Client: The target is the HPr family phosphocarrier protein from Pseudoclavibacter alba. No binding has been measured for anything discussed here; the structures and every effect are computed predictions.
Target sequence: MFPELPPRENAERAVRIGDPAGIHLRVAAELAAIAERSGCEVTLNECELRRAIRIVALGIRHGDVVTLRVCGPRAEGVLEELRHVLEGER
Starting binder sequence: MPEIEREIEEAVRLVEEFIRNNLRDYFSKDEIKFLIKLVREAKEEPDFFKLLLKLLEQVKEEIAKSGKNSEEVIEKIEELYRLVAKLEERSER

Structure prediction before any mutation:
């Protein structure tokens, strides 16, 4: 799975939060799981997703626009996966 | 040991015990593991008590909107919230 890591890729996008309850605990758990599986560094509004307690504490609401940044292997694909969770119903 | 560390350790113990023993009807096993992880992450932050109280607020909200008979668990988490807030007061000066 990791014979040699490719160079770091960067992907960034503004994402509008679609869940009526915002980024609540269940969404944060799903985002954290995706980020962990990916091996990428992920931030939401400069908060690292592996420090998910900060994400939960921000109180991000439905309709808020957040900046999603992904750095690592296959960053565009990981970003799209995370964006799908943030914008839509799971 | 310094008083603030004792207060932090007590808050972690109380909140983790609550999560493990009271949330099965409202959260999956994986979600409970995630909640425990959040408590441990908060322990490493300078604003630990603020983060922990925010976490408890969100847990209470999820329980309340579940539609299940939750009066007892809501009472428990409200009492826990007050205990953690009191620990925060004692740790600050």
């Amino acid at each position: 799975m990791f014979p040699e890591l490719p160079p770091r890729e960067n992907a960034e996008r503004a994402v509008r939060i679609g869940d009526p309850a915002g980024i609540h605990l269940r969404v944060a758990a799903e985002l954290a799981a995706i980020a962990e599986r990916s091996g990428c560094e992920v931030t939401l509004n400069e908060c690292e997703l592996r420090r998910a307690i900060r994400i939960v504490a921000l109180g991000i609401r439905h309709g808020d626009v957040v900046t999603l940044r992904v750095c690592g292997p296959r960053a565009e694909g990981v970003l799209e996966e995370l964006r799908h969770v943030l914008e839509g119903e799971r | 040991m310094p008083e603030i560390e004792r207060e932090i350790e007590e808050a972690v113990r109380l909140v983790e015990e609550f999560i493990r023993n009271n949330l099965r009807d409202y959260f999956s096993k994986d979600e409970i593991k995630f909640l425990i992880k959040l408590v441990r992450e908060a322990k490493e932050e300078p604003d630990f008590f603020k983060l922990l109280l925010k976490l408890l607020e969100q847990v209470k909200e999820e329980i309340a909107k579940s539609g299940k008979n939750s009066e007892e668990v809501i009472e428990k988490i409200e009492e826990l919230y007050r205990l953690v807030a009191k620990l925060e007061e004692r740790s600050e000066r």
Taking the starting binder as the reference, how does the variant with mutations E45D, in the loop after helix 2, and L51N, in helix 3, compare?

Consultant: Predicted affinity is far lower, so the reference stays. In the reference, binder E45 forms salt bridges with target R51 and R54, while binder L51 lies against target I53 and R54. With both mutations, the model no longer places the binder reliably, so individual contacts can't be compared. Asparagine is shorter and more polar than leucine, which probably suits I53 poorly, but the pair doesn't show which mutation matters more.

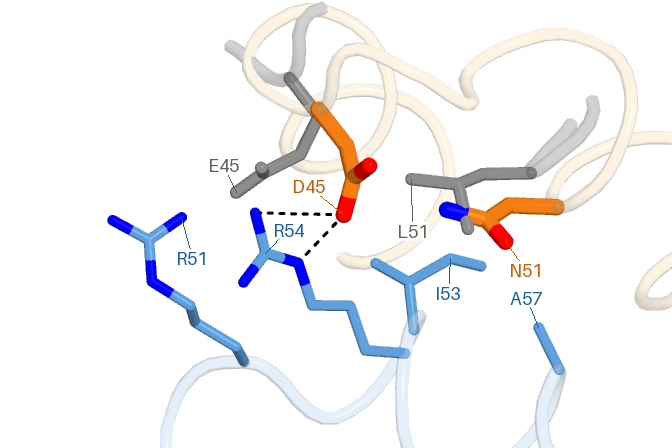
Close-up of L51N and E45D, with the old side chains in gray, the new ones in orange and target residues R51, I53, R54 and A57 in blue. Throughout, dashed lines are the polar contacts of just the one model drawn; the discussion ignores those that don't recur across predictions.

Client: What does E72K do, in helix 4?

Consultant: Predicted affinity is essentially unchanged, and the reference is kept. Neither E72 nor K72 has a lasting contact with the target. The one recorded difference is elsewhere: binder E62 now also packs against target H24. Even a full reversal of charge probably matters little this far from the interface.

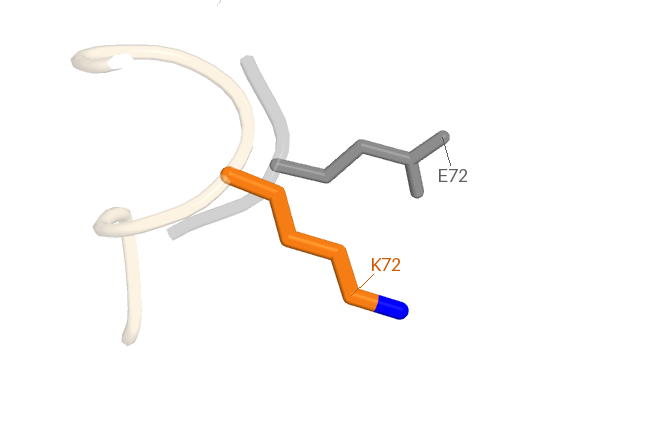
Close-up of E72K, where no target residue is close enough to be drawn.

Client: And the variant combining L35E, in helix 2, with D47P, in the loop between helices 2 and 3?

Consultant: Computed binding goes down, and the reference stands. Binder L35 rests on target L25, but E35 makes only slight contact there. D47 holds target R54 by a salt bridge; P47 hardly meets that arginine, and binder L51 loses its packing on it too. The backbone of P46 gains a hydrogen bond to R54, evidently not enough to compensate. Proline has no charge to offer an arginine, a likely part of the loss, though the two mutations aren't separated.

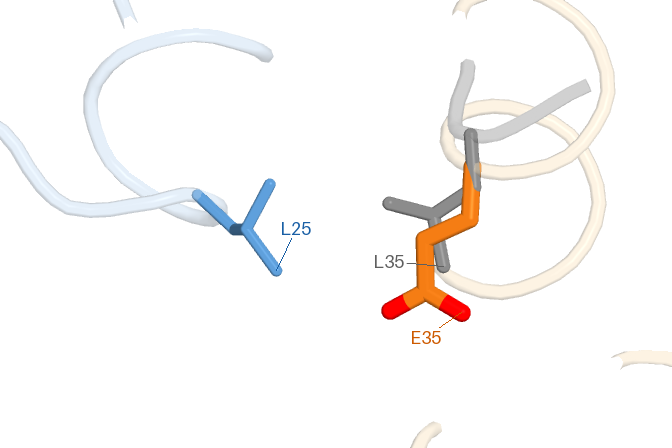
Close-up of L35E beside target residue L25.

Client: Next, F34V and E41M in helix 2, together with L51Y in helix 3?

Consultant: Predicted affinity falls a long way, so nothing is carried forward. In the reference, binder F34 sits on target A28, A29 and A52. E41 packs on R51 and I53 and hydrogen-bonds through its side chain to the backbone of A52 and I53. L51 covers I53 and R54. The variant gives no dependable placement in which to follow these contacts. Methionine can't replace glutamate's hydrogen bonds, and valine offers less surface than phenylalanine; either could contribute, but the three changes come as a set.

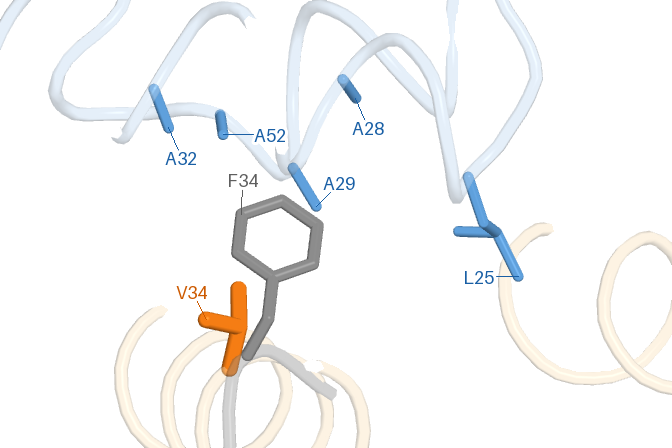
Close-up of F34V, with the variant laid onto the earlier design's pose, near target residues L25, A28, A29, A32 and A52.

Client: How about E45V and D47N in the loop, plus Q58E in helix 3?

Consultant: This one is predicted to bind less well, and the reference remains. V45 and N47 have no stable target contact, so the salt bridges from E45 to target R51 and R54, and from D47 to R54, disappear. Q58 packs on target L25 and V56 and hydrogen-bonds to the backbone of V56; E58 keeps the packing on L25 and hydrogen-bonds to that residue's backbone instead. Binder K54 also loses its packing on target A57. Removing two negative charges opposite arginines is a plausible cause, but the share of each mutation is unknown.

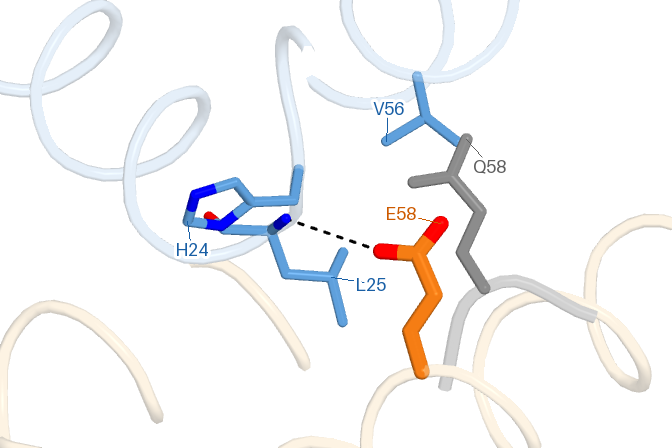
Close-up of Q58E near target residues H24, L25 and V56.

Client: What happens with L38F in helix 2 and V59F in helix 3?

Consultant: Computed binding drops sharply, and the reference is unchanged. Yet both new side chains touch more of the target. F38 keeps L38's contacts with A52 and I53 and adds A28 and A29, while F59 packs on L25, which V59 only grazes. Binder A42 also gains packing on I53. The cost appears at binder E41, which loses its packing on target R51 and I53 and its hydrogen bond to the backbone of I53. Two bulkier side chains may crowd the interface and disturb E41.

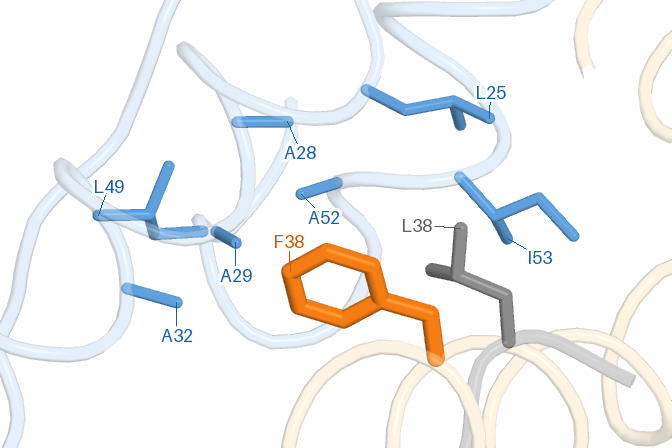
Close-up of L38F near target residues L25, A28, A29, A32, L49, A52 and I53.

Client: And L35Q with E41Q, both in helix 2?

Consultant: Predicted affinity is higher, so this variant becomes the reference. Q35 barely meets target L25, where L35 packed firmly. Q41 keeps the packing on R51 and I53 and the side-chain hydrogen bonds to the backbone of A52 and I53, and adds one to the backbone of R50. Glutamine is polar without being charged, which may suit this stretch of target backbone. Since the mutations arrive together, neither can claim the gain.

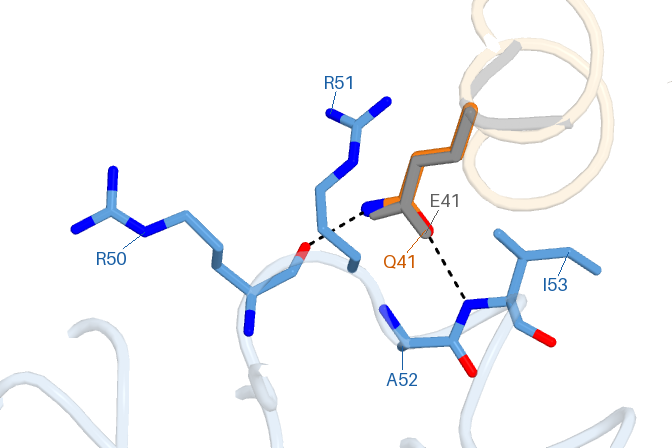
Close-up of E41Q near target residues R50, R51, A52 and I53.

Client: From that reference, what do L38M in helix 2 and E62S in helix 3 do?

Consultant: They lower predicted affinity, and the reference holds. M38 still packs on target A52 and I53, and reaches L25 as well. E62 is where contacts vanish: in the reference it has a salt bridge with target R26, hydrogen bonds to H24 and to the backbone of L25, and packing on both of those residues. S62 only brushes R26. Serine is short and uncharged, so it probably can't do glutamate's work, although L38M isn't cleared by this test.

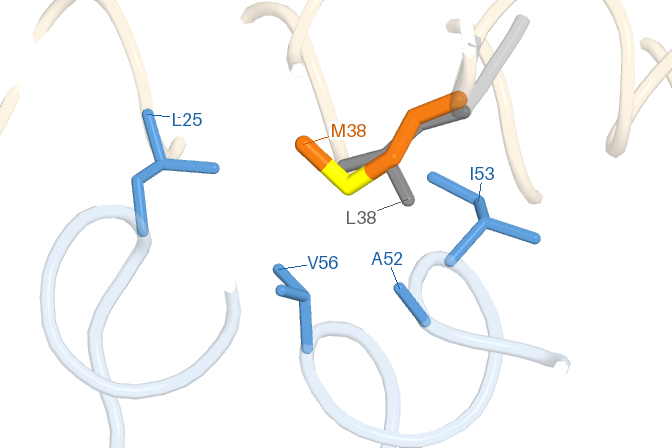
Close-up of L38M near target residues L25, A52, I53 and V56.

Client: L51K alone, in helix 3?

Consultant: Predicted affinity barely moves, so L51 stays in the reference. K51 packs on target I53 and R54 as L51 does, and also on A57. Around it, the backbone of binder Q41 gains a hydrogen bond to target R51 and A42 packs on I53, but D47 loses its salt bridge with R54. Lysine's long chain probably preserves the contact that leucine makes, with the other gains and losses roughly balancing.

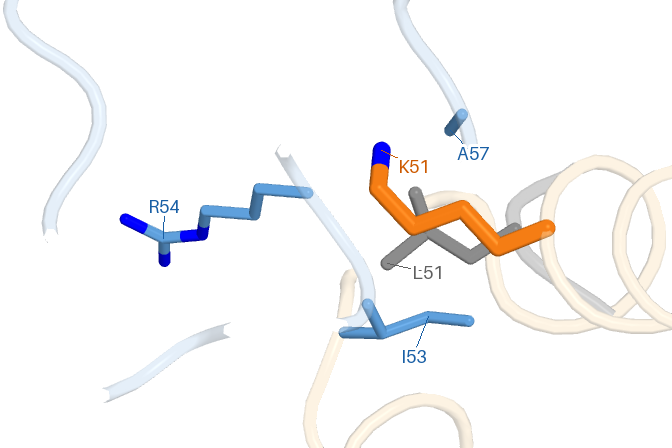
Close-up of L51K near target residues I53, R54 and A57.

Client: What about F27G, in the loop before helix 2, with L55I in helix 3?

Consultant: Computed binding is far lower, and the reference is retained. Binder F27 packs on target R26, while L55 only lightly touches L25 and I53. With both mutations the predicted placement becomes unreliable, so there are no new contacts to read. Glycine has no side chain to cover R26, which makes F27G the likelier culprit, but the pair leaves that unproven.

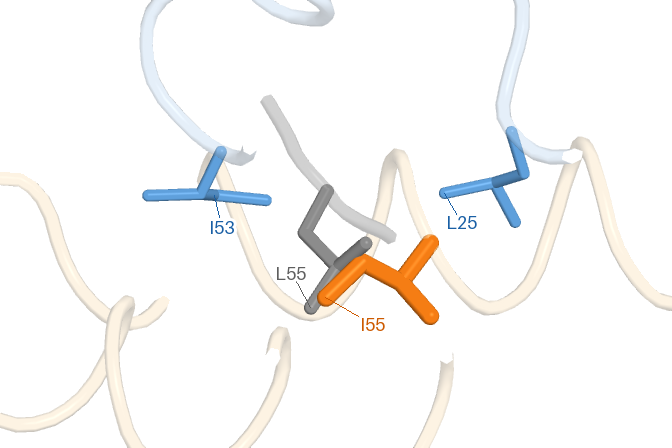
Close-up of L55I near target residues L25 and I53.

Client: Q58A alone, in helix 3?

Consultant: Predicted affinity rises, and A58 joins the reference. Q58 packs on target V56, whereas A58 makes only slight contact with V56 and L25. The gain therefore doesn't come from added contact. One possible reason is that alanine removes a polar group from beside two greasy target residues.

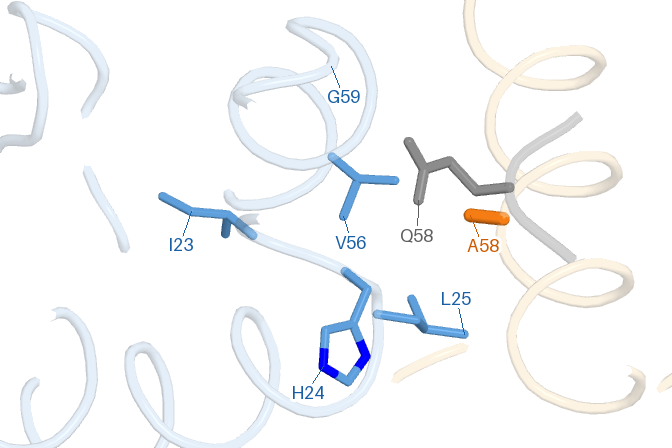
Close-up of Q58A near target residues I23, H24, L25, V56 and G59.

Client: Now E45D in the loop, with E89R in helix 4?

Consultant: There is no real change in predicted affinity, and the reference keeps both glutamates. D45 retains the salt bridges with target R51 and R54, losing only the packing on R54. Position 89 has no steady target contact before or after. The negative charge at 45 is probably what counts most there, and aspartate supplies it too.

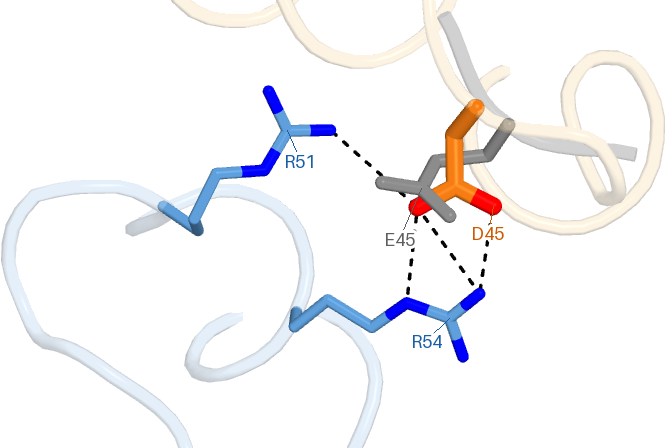
Close-up of E45D near target residues R51 and R54.

Client: And I4E in helix 1, E45D in the loop and K65R in helix 3?

Consultant: Computed binding goes up, so all three mutations enter the reference. The contacts don't explain why. Position 4 has no steady target contact with either residue, and R65 packs on target A21 just as K65 does. D45 keeps its salt bridge with R54 but not the one E45 made with R51. The gain belongs to the set, and no single mutation can be credited.

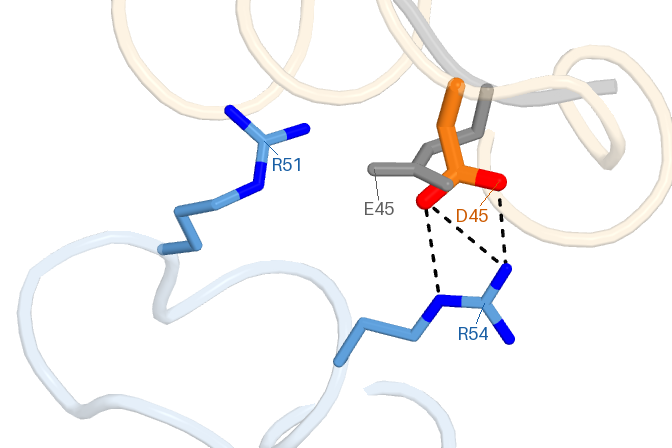
Close-up of E45D, in the variant that also carries I4E and K65R, near target residues R51 and R54.

Client: Then Q35M, in helix 2?

Consultant: Predicted affinity is about level, so Q35 stays. In this reference Q35 does pack on target L25, and M35 does the same. Methionine is greasier, but with the contact already made, that seems to bring little.

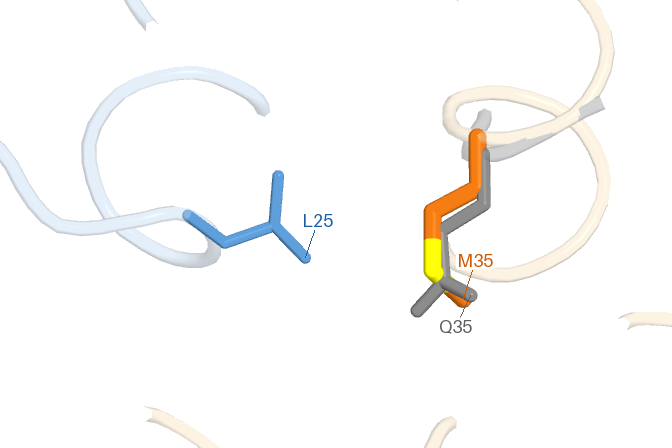
Close-up of Q35M beside target residue L25.

Client: Q35I, at the same position?

Consultant: Again, no meaningful difference in predicted affinity, and the reference is kept. I35 also packs on target L25. Binder L55 gains packing on I53 and V59 on L25, yet the prediction hardly responds. This edge of the interface seems tolerant of side chains that can cover L25.

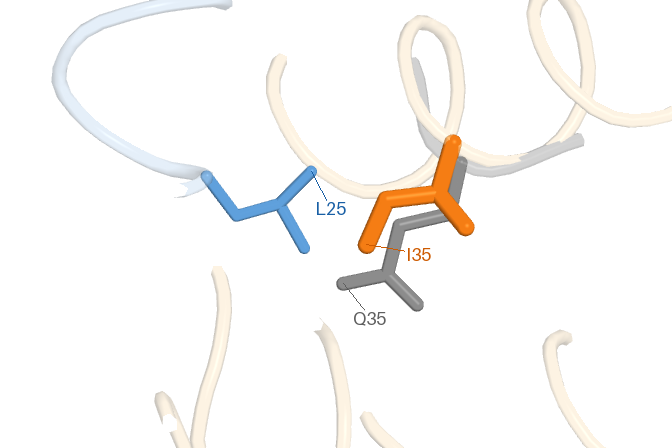
Close-up of Q35I beside target residue L25.

Client: What of Q41V in helix 2 with D45Q and D47K in the loop?

Consultant: Predicted affinity is much lower, and the reference stays in place. Q41's hydrogen bonds to the backbone of target R50, A52 and I53 go, as does its packing on R51 and I53; V41 packs on target I55 instead. Q45 and K47 give up the salt bridges with R54. Binder E62 also loses its packing on H24 and L25 and its hydrogen bond to the backbone of L25. Valine can't form side-chain hydrogen bonds, and lysine puts a positive charge where an arginine waits, so both may hurt, in proportions this variant can't reveal.

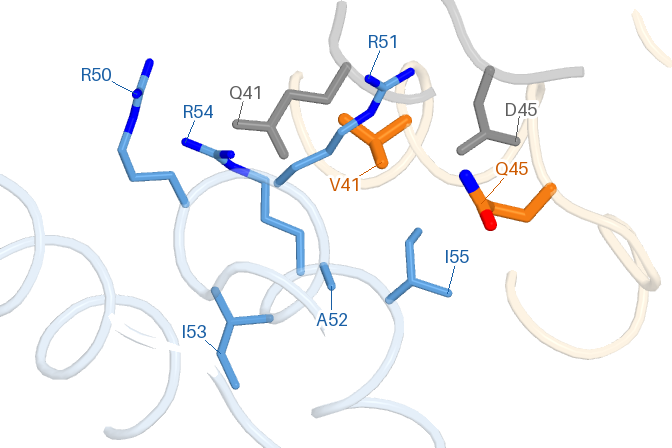
Close-up of Q41V and D45Q near target residues R50, R51, A52, I53, R54 and I55.

Client: Which design is best overall?

Consultant: The current reference, carrying I4E, L35Q, E41Q, E45D, Q58A and K65R. Its predicted affinity is far higher than the starting binder's, and its modelled interface is confident, but whether it really binds is unknown.
Final binder sequence: MPEEEREIEEAVRLVEEFIRNNLRDYFSKDEIKFQIKLVRQAKEDPDFFKLLLKLLEAVKEEIARSGKNSEEVIEKIEELYRLVAKLEERSER

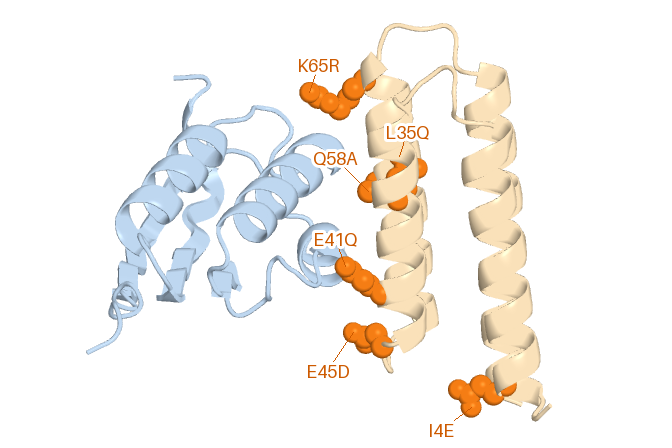
The whole final complex, with the target in pale blue, the binder in pale orange and the side chains that differ from the start as orange spheres.

Client: So what does this target want from a binder?

Consultant: The predictions favor a greasy center ringed by well-placed polar and charged groups. In helix 2, F34 covers target A28, A29, A32 and A52, and L38 covers A52 and I53. Their replacements were tested only in combinations, all of which lost ground, so keeping both is the cautious choice.

Position 41 favors a side chain that hydrogen-bonds to the target's backbone around A52 and I53: glutamate or glutamine. Methionine and valine appear only in variants predicted to be far weaker. Opposite target R51 and R54, negative charge is favored: E44, D45 or E45, and D47. Avoid neutral or positive replacements at 45 and 47, bearing in mind that those tests were also combined.

In helix 3, E62 engages H24, L25 and R26, and is best kept. Position 51 takes leucine or lysine, both long enough to cover I53 and R54; asparagine and tyrosine came only in much weaker combinations. At 58, small alanine beats glutamine on its own. Position 35 accepts glutamine, methionine or isoleucine against L25, and F27 is worth holding in the loop before helix 2.

Above all, more contact isn't always better: the two added phenylalanines touched more of the target, yet came with a far weaker prediction.